# Minibinder design against mouse macrophage mannose receptor 1

Target, the receptor's C-type lectin domain: YAGHCYRIHREEKKIQKYALQACRKEGGDLASIHSIEEFDFIFSQLGYEPNDELWIGLNDIKIQMYFEWSDGTPVTFTKWLPGEPSHENNRQEDCVVMKGKDGYWADRACEQPLGYICK

Starting binder: GKSRRERRRDIEEAVAVNKENVAMFLRRVRREIRKGDRTLPKKERRALRRKFKGEMKEAARKYKAHVAAIRAQ

Modelled complex:
Amino acid sequence: YAGHCYRIHREEKKIQKYALQACRKEGGDLASIHSIEEFDFIFSQLGYEPNDELWIGLNDIKIQMYFEWSDGTPVTFTKWLPGEPSHENNRQEDCVVMKGKDGYWADRACEQPLGYICK
Amino acid sequence: GKSRRERRRDIEEAVAVNKENVAMFLRRVRREIRKGDRTLPKKERRALRRKFKGEMKEAARKYKAHVAAIRAQ
């Protein structure tokens, strides 16, 4: 999409830190998503499945509740599940996944081994 | 493809997303300061406020840079 190559890695579960490192070894980053058109491309064209739970590059690791893309691009679009981000007081959920039947976003503990999307 | 009007709308929507990102952070800051006022000694309250002052400066810098980048598109 728009000159970018995207790849879903659902078989090799990794914690977010290692998923990011794997994407960077490929010369990219965890996927950033900047429009409904880009979201729709990922959701409908890359083989996304409703049972997937996949790291994307959005996170608030550095500044709690201030979300940023790991590739440094501006946050211009979000597609949170209703009730997300779950920013409540017992959170170590600083990393974001695309999940569920609609591919909407939720925060998760960064140390959970999951699939991931490189861009 | 897109008209000038459509691009302007997309830019303002993108800026609004950035504004909400900052707003979420500021709501957390207010919540943490209120909690600290109830539960922390004076020294730790000052340290908490200094920490958030630094984070607020960084978030403001990022917001300004991101809005400028969005508007330059």
């Amino acid at each position: 999409y728009a000159g970018h190559c995207y790849r879903i890695h659902r078989e090799e579960k990794k914690i977010q830190k290692y998923a990011l490192q794997a994407c960077r070894k490929e010369g990219g980053d965890l996927a950033s998503i900047h429009s409904i058109e880009e979201f729709d491309f990922i959701f409908s064209q890359l083989g996304y499945e409703p049972n997937d739970e996949l790291w994307i590059g959005l996170n608030d690791i550095k500044i709690q509740m201030y979300f940023e893309w790991s590739d440094g691009t501006p946050v211009t679009f979000t597609k949170w599940l209703p009730g997300e981000p779950s920013h409540e007081n017992n959170r170590q959920e600083d990393c974001v996944v695309m999940k569920g039947k609609d591919g909407y976003w939720a925060d998760r503990a960064c140390e959970q081994p999951l699939g991931y999307i490189c861009k | 493809g897109k008209s000038r009007r459509e691009r302007r709308r997309d830019i303002e929507e993108a800026v609004a997303v950035n504004k909400e990102n900052v707003a979420m952070f500021l709501r957390r800051v207010r919540r943490e300061i209120r909690k600290g006022d109830r539960t922390l000694p004076k020294k730790e309250r000052r340290a908490l406020r200094r920490k958030f002052k630094g984070e607020m400066k960084e978030a403001a810098r990022k917001y300004k840079a991101h809005v400028a980048a969005i508007r330059a598109q």

All structures and effects on binding here are computed by a model, not measured.

## 1. A59L/Y63M

Problem: What does A59L/Y63M do in the binder's second helix?

Solution: It ranks far worse than the start. Binder A59 rests against target Y66, which binder Y63 only grazes, and the mutant cannot be placed reliably. Leucine may crowd the target's ring, but either mutation could be responsible.

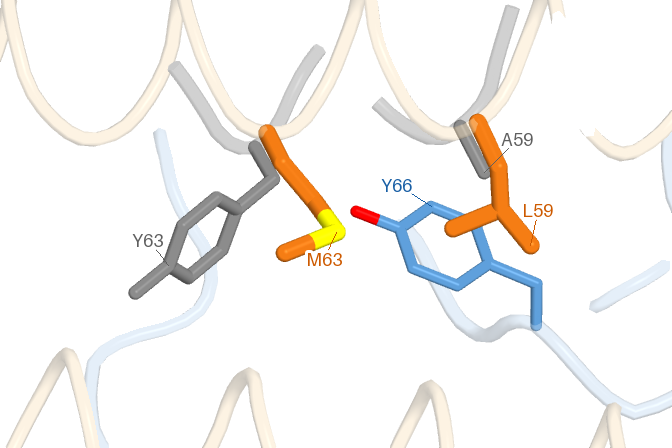
A59L/Y63M beside target Y66, with old side chains gray, new ones orange and target residues blue. Only one of the repeated predictions is pictured each time, with dashes for its possible hydrogen bonds; the text goes by what most predictions agree on, which may be fewer bonds.

## 2. A14H/K62N

Problem: How does the binder fare with A14H/K62N, one mutation per helix?

Solution: Predicted binding is reduced, and the pose changes. Binder position 14 trades target T76 for contact with V75 and a hydrogen bond to its backbone. Binder N62 keeps target Y66, adds I63 and bonds to the Q64 backbone. Losing lysine's salt bridge to target E68 may outweigh these gains.

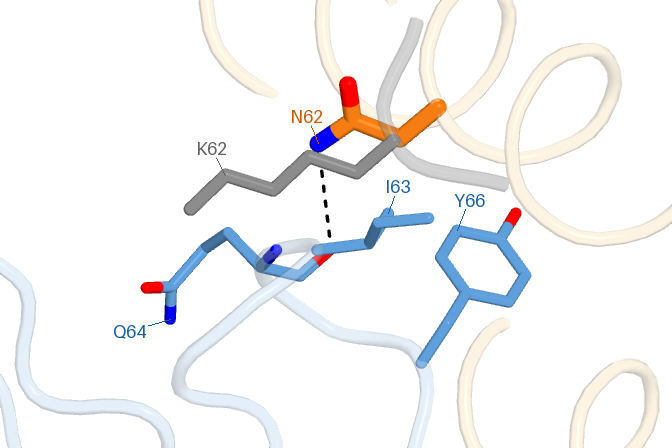
K62N near target I63, Q64 and Y66, with the old binder overlaid on the new pose.

## 3. F25V/R28I

Problem: What follows from F25V/R28I in the first helix?

Solution: The design underperforms badly in silico, with no dependable pose. Originally, binder F25 meets target I63 and Y66, while binder R28 lies along target Q64 and M65, bonding to the Q64 backbone. The shorter replacements may not reach this loop.

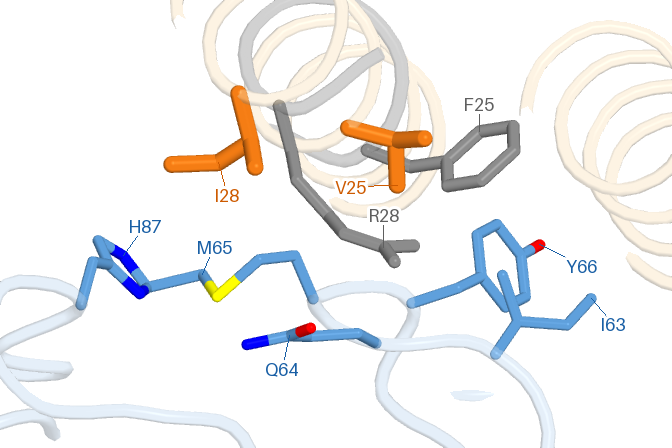
F25V/R28I with target I63, Q64, M65 and Y66.

## 4. N18H

Problem: How does N18H affect the first helix's fit?

Solution: It ranks worse. Binder N18 hydrogen-bonds to the backbone of target V75, whereas histidine only brushes V75 and Y66. The ring apparently cannot reproduce the amide's bonding geometry.

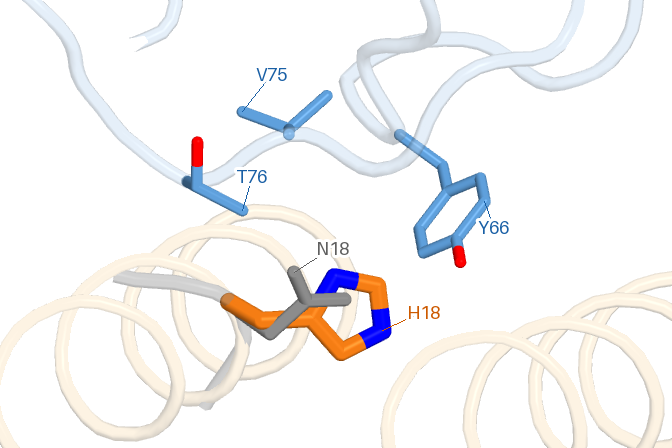
N18H near target Y66, V75 and T76.

## 5. A14V

Problem: What happens when A14V adds two methyl groups to the first helix?

Solution: Predicted binding is sharply reduced. Binder A14 sits against target T76, and with valine the model finds no convincing arrangement. There may be little room here in the original pose.

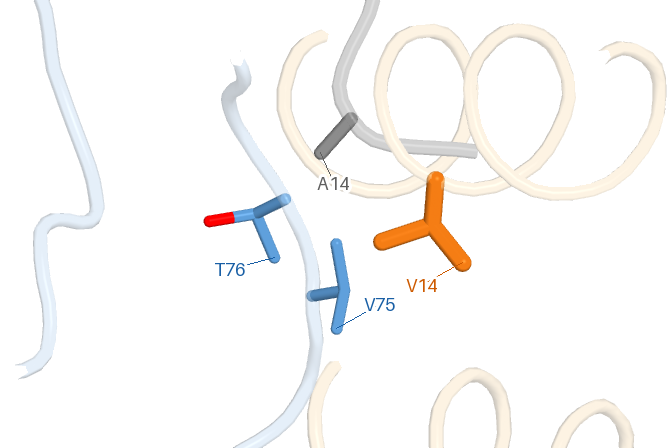
A14V beside target V75 and T76.

## 6. A69V

Problem: What happens when A69V makes the same swap in the second helix?

Solution: Predicted binding is improved. Binder A69 scarcely reaches target P74, but valine settles against it, plausibly burying more nonpolar surface. Binder M24 meanwhile loses target M65. A69V is carried forward.

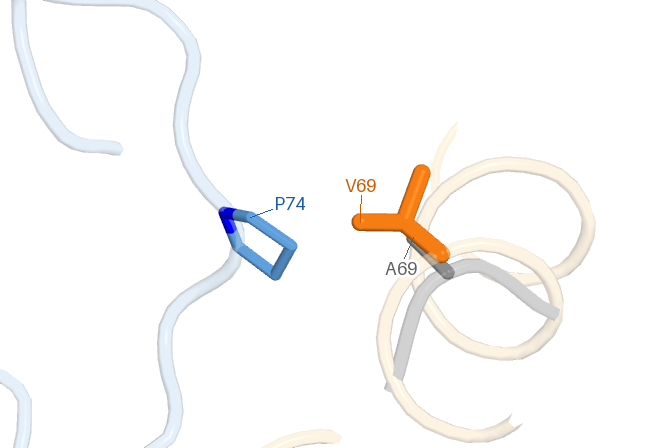
A69V beside target P74.

## 7. N21H

Problem: How does N21H, midway along the first helix, compare with the best design so far?

Solution: It is much less likely to bind, by the model. Binder N21 touches target Y66 and F67 and hydrogen-bonds to the F67 backbone. Histidine contacts F67 and V75 but lacks that bond, a likely cause of the drop.

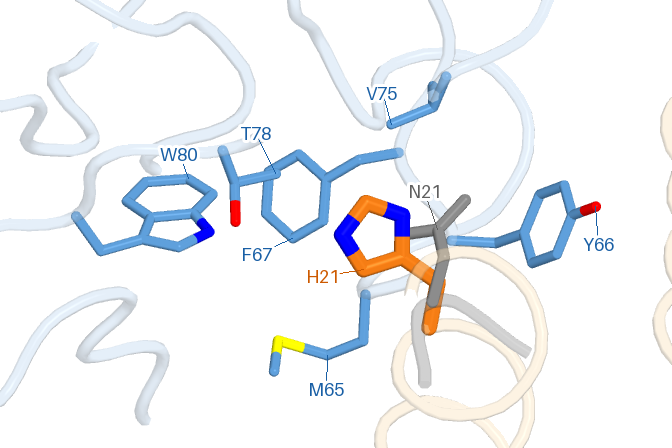
N21H among target Y66, F67 and V75.

## 8. M24F/E58R

Problem: What does M24F/E58R do across the two helices?

Solution: It ranks far worse. Binder position 24 keeps target P85 but exchanges F67 for M65. Binder E58 lies against target I63, while arginine only skims I63 and the similarly charged target K62. New contacts from binder F25 to the target M65 backbone and from binder R31 to target H87 evidently do not compensate.

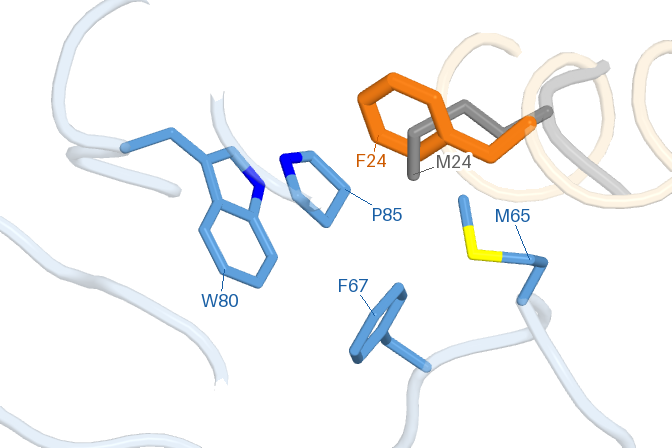
M24F with target M65, F67, W80 and P85.

## 9. M24W

Problem: How does the binder respond to M24W alone?

Solution: It underperforms in silico. Like phenylalanine, tryptophan touches target M65 and P85 but gives up F67. Flexible methionine may fit this surface better than a rigid ring.

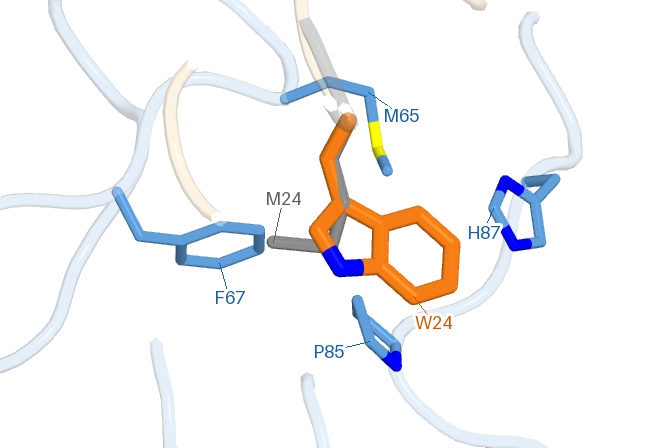
M24W with target M65, F67, P85 and H87.

## 10. E58D/K62R

Problem: What comes of E58D/K62R, which preserves both charges on the second helix?

Solution: Predicted binding is reduced. Binder D58 still meets target I63. Binder R62, like lysine, contacts target Y66, forms a salt bridge with E68 and sits near target K62. Binder M24 even regains target M65, so the contacts leave this decline unexplained.

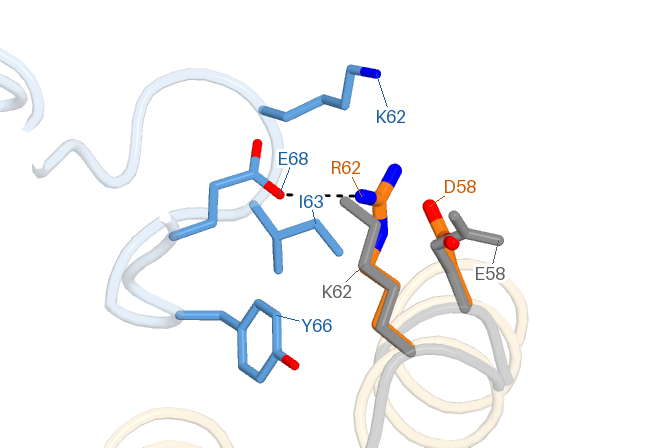
E58D/K62R near target K62, I63, Y66 and E68.

## 11. I70L

Problem: What is the effect of I70L near the second helix's end?

Solution: The design ranks far worse. Binder I70 spans target P74 and T76, while leucine retains only T76. The two are isomers, so the branch position probably matters more than size.

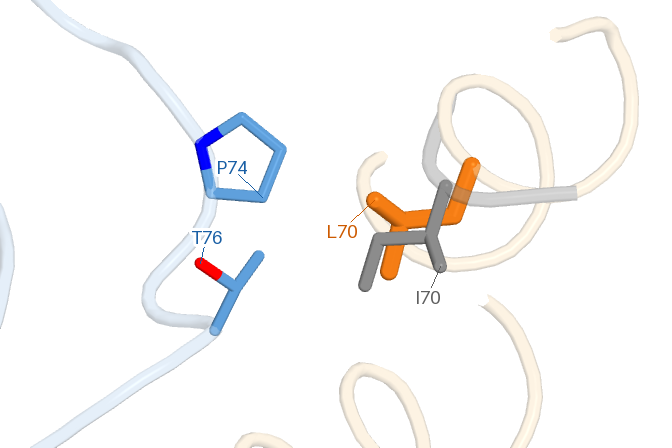
I70L beside target P74 and T76.

## 12. A59K

Problem: How does A59K fare on the second helix?

Solution: Binding becomes much less likely, by the model. Alanine's contact with target Y66 gives way to an uncertain pose. A long, charged side chain is probably hard to bury here.

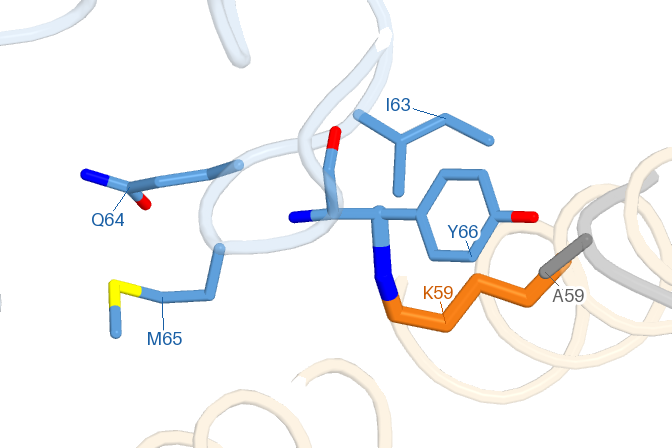
A59K near target I63, Q64, M65 and Y66.

## 13. A14S/V17T

Problem: What happens when A14S/V17T gives the first helix two hydroxyl groups?

Solution: Predicted binding is greatly reduced, and no reliable complex emerges. Binder A14 originally meets target T76, and binder V17 covers target V75, T76 and F77. Burying unpaired hydroxyls could be costly, though this step does not separate the mutations.

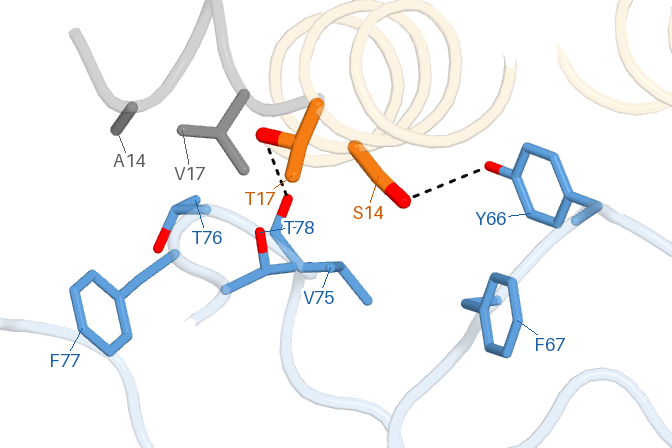
A14S/V17T with target V75, T76 and F77.

## 14. R28Y

Problem: What does R28Y do in the first helix?

Solution: It outperforms the best design so far by a wide margin in silico and is kept. Tyrosine stays against target Q64 and M65 without arginine's hydrogen bonds to Q64. Binder M24 and F25 both gain target M65, while binder N21 loses its packing against target F67 but keeps the backbone bond. Better nonpolar enclosure of M65 may explain the gain.

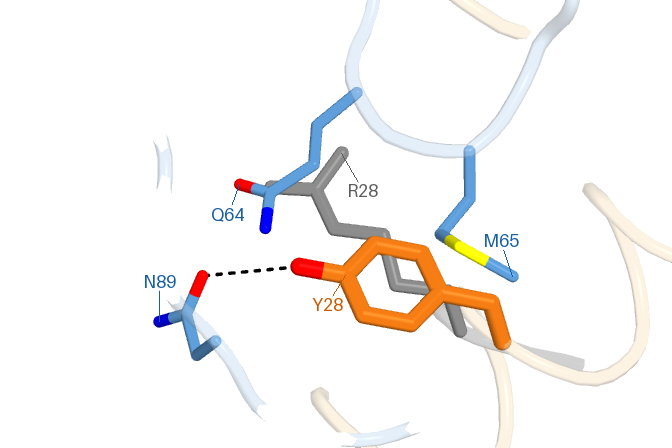
R28Y beside target Q64, M65 and N89.

## 15. A59V/Y63H

Problem: How does A59V/Y63H fare on the second helix?

Solution: It ranks better, and both mutations are carried forward. Binder V59 adds target I63 to alanine's contact with Y66, while binder H63 gives up tyrosine's faint touch on Y66. Compact valine may fit where leucine and lysine cannot, although its contribution is not isolated.

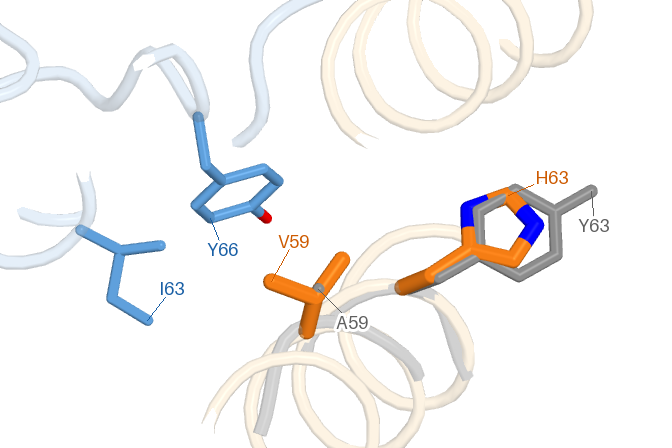
A59V/Y63H with target I63 and Y66.

## 16. V17W/M24W

Problem: What follows when V17W/M24W puts two large rings on the first helix?

Solution: The design underperforms severely in silico. Binder position 17 leaves target V75, T76 and F77 for T78. Binder W24 keeps target F67 this time, along with P85, but swaps M65 for W80. Binder N21 shifts its contacts and binder F25 loses target M65, suggesting that the bulk disturbs neighboring positions.

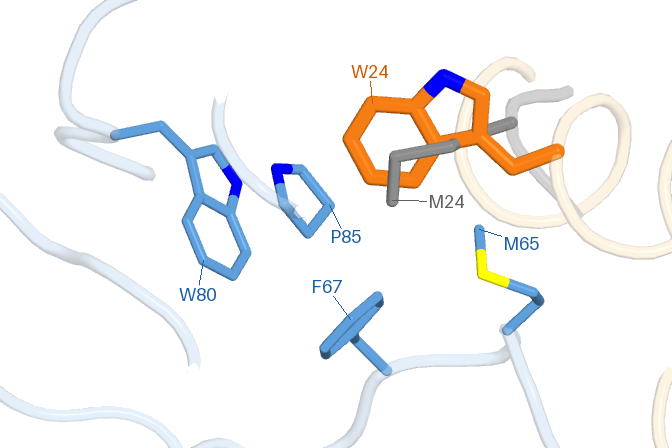
M24W among target M65, F67, W80 and P85.

## 17. E32H/I70S

Problem: How does E32H/I70S, one mutation per helix, compare?

Solution: It ranks far worse. Binder position 32 has no lasting target contact before or after. Binder S70 loses target P74 and only grazes T76, and binder M24 loses target M65. Together with step 11, this points to position 70 as the likelier cause.

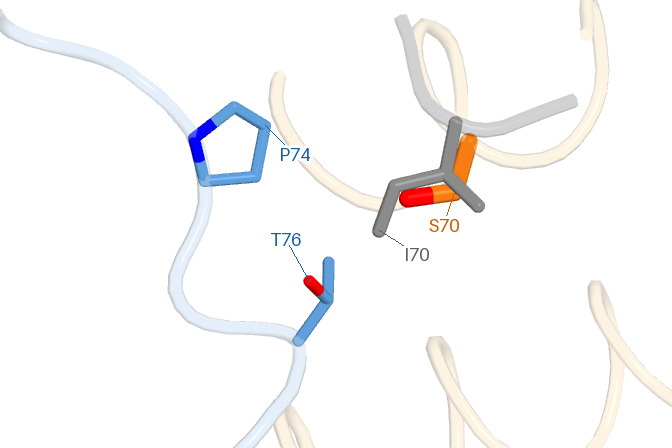
I70S beside target P74 and T76.

## 18. N21R/F25I

Problem: What does N21R/F25I do in the first helix?

Solution: Predicted binding is steeply reduced, with no trustworthy pose. The mutations remove binder N21, which bonds to the target F67 backbone, and binder F25, which covers target I63, M65 and Y66. Either loss could account for the result.

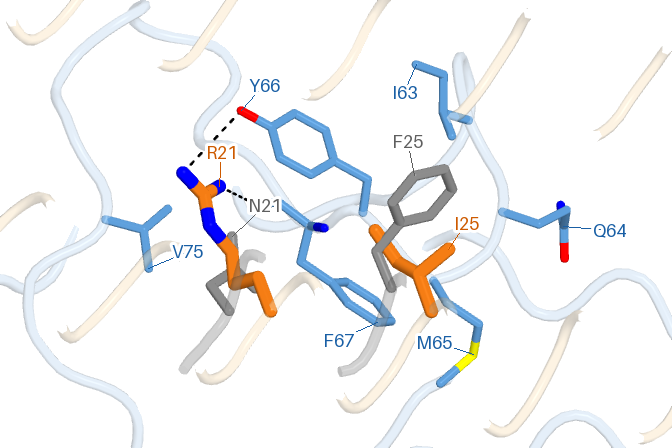
N21R/F25I with target I63, M65, Y66 and F67.

## What this target wants

The best design carries R28Y/A59V/Y63H/A69V and ranks far better than the start, with a confidently predicted interface.

Final binder: GKSRRERRRDIEEAVAVNKENVAMFLRYVRREIRKGDRTLPKKERRALRRKFKGEMKEVARKHKAHVAVIRAQ

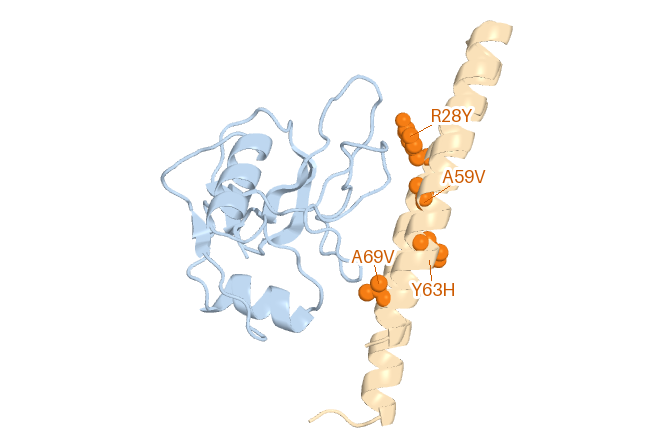
The final complex, with the target pale blue, the binder pale orange and side chains that differ from the start as orange spheres.

The predictions favor two helices fitted closely against the target's loops. On the binder's first helix, they favor small A14 and nonpolar V17 around target T76, with the amides of binder N18 and N21 bonding to the backbone of target V75 and F67. The binder's flexible M24 and aromatic F25 and Y28 gather around target M65.

On the second helix, they favor compact V59 against target I63 and Y66, binder E58 beside target I63, and binder K62 paired with target E68. The binder's beta-branched V69 and I70 cover target P74, with I70 also reaching T76.

The model disfavors replacing the binder's two asparagines, adding rings at 24, putting long side chains at 59, or reshaping 70. Added bulk or polarity at 14 and 17 and smaller side chains at 25 also look unfavorable, though that evidence comes mostly from paired mutations.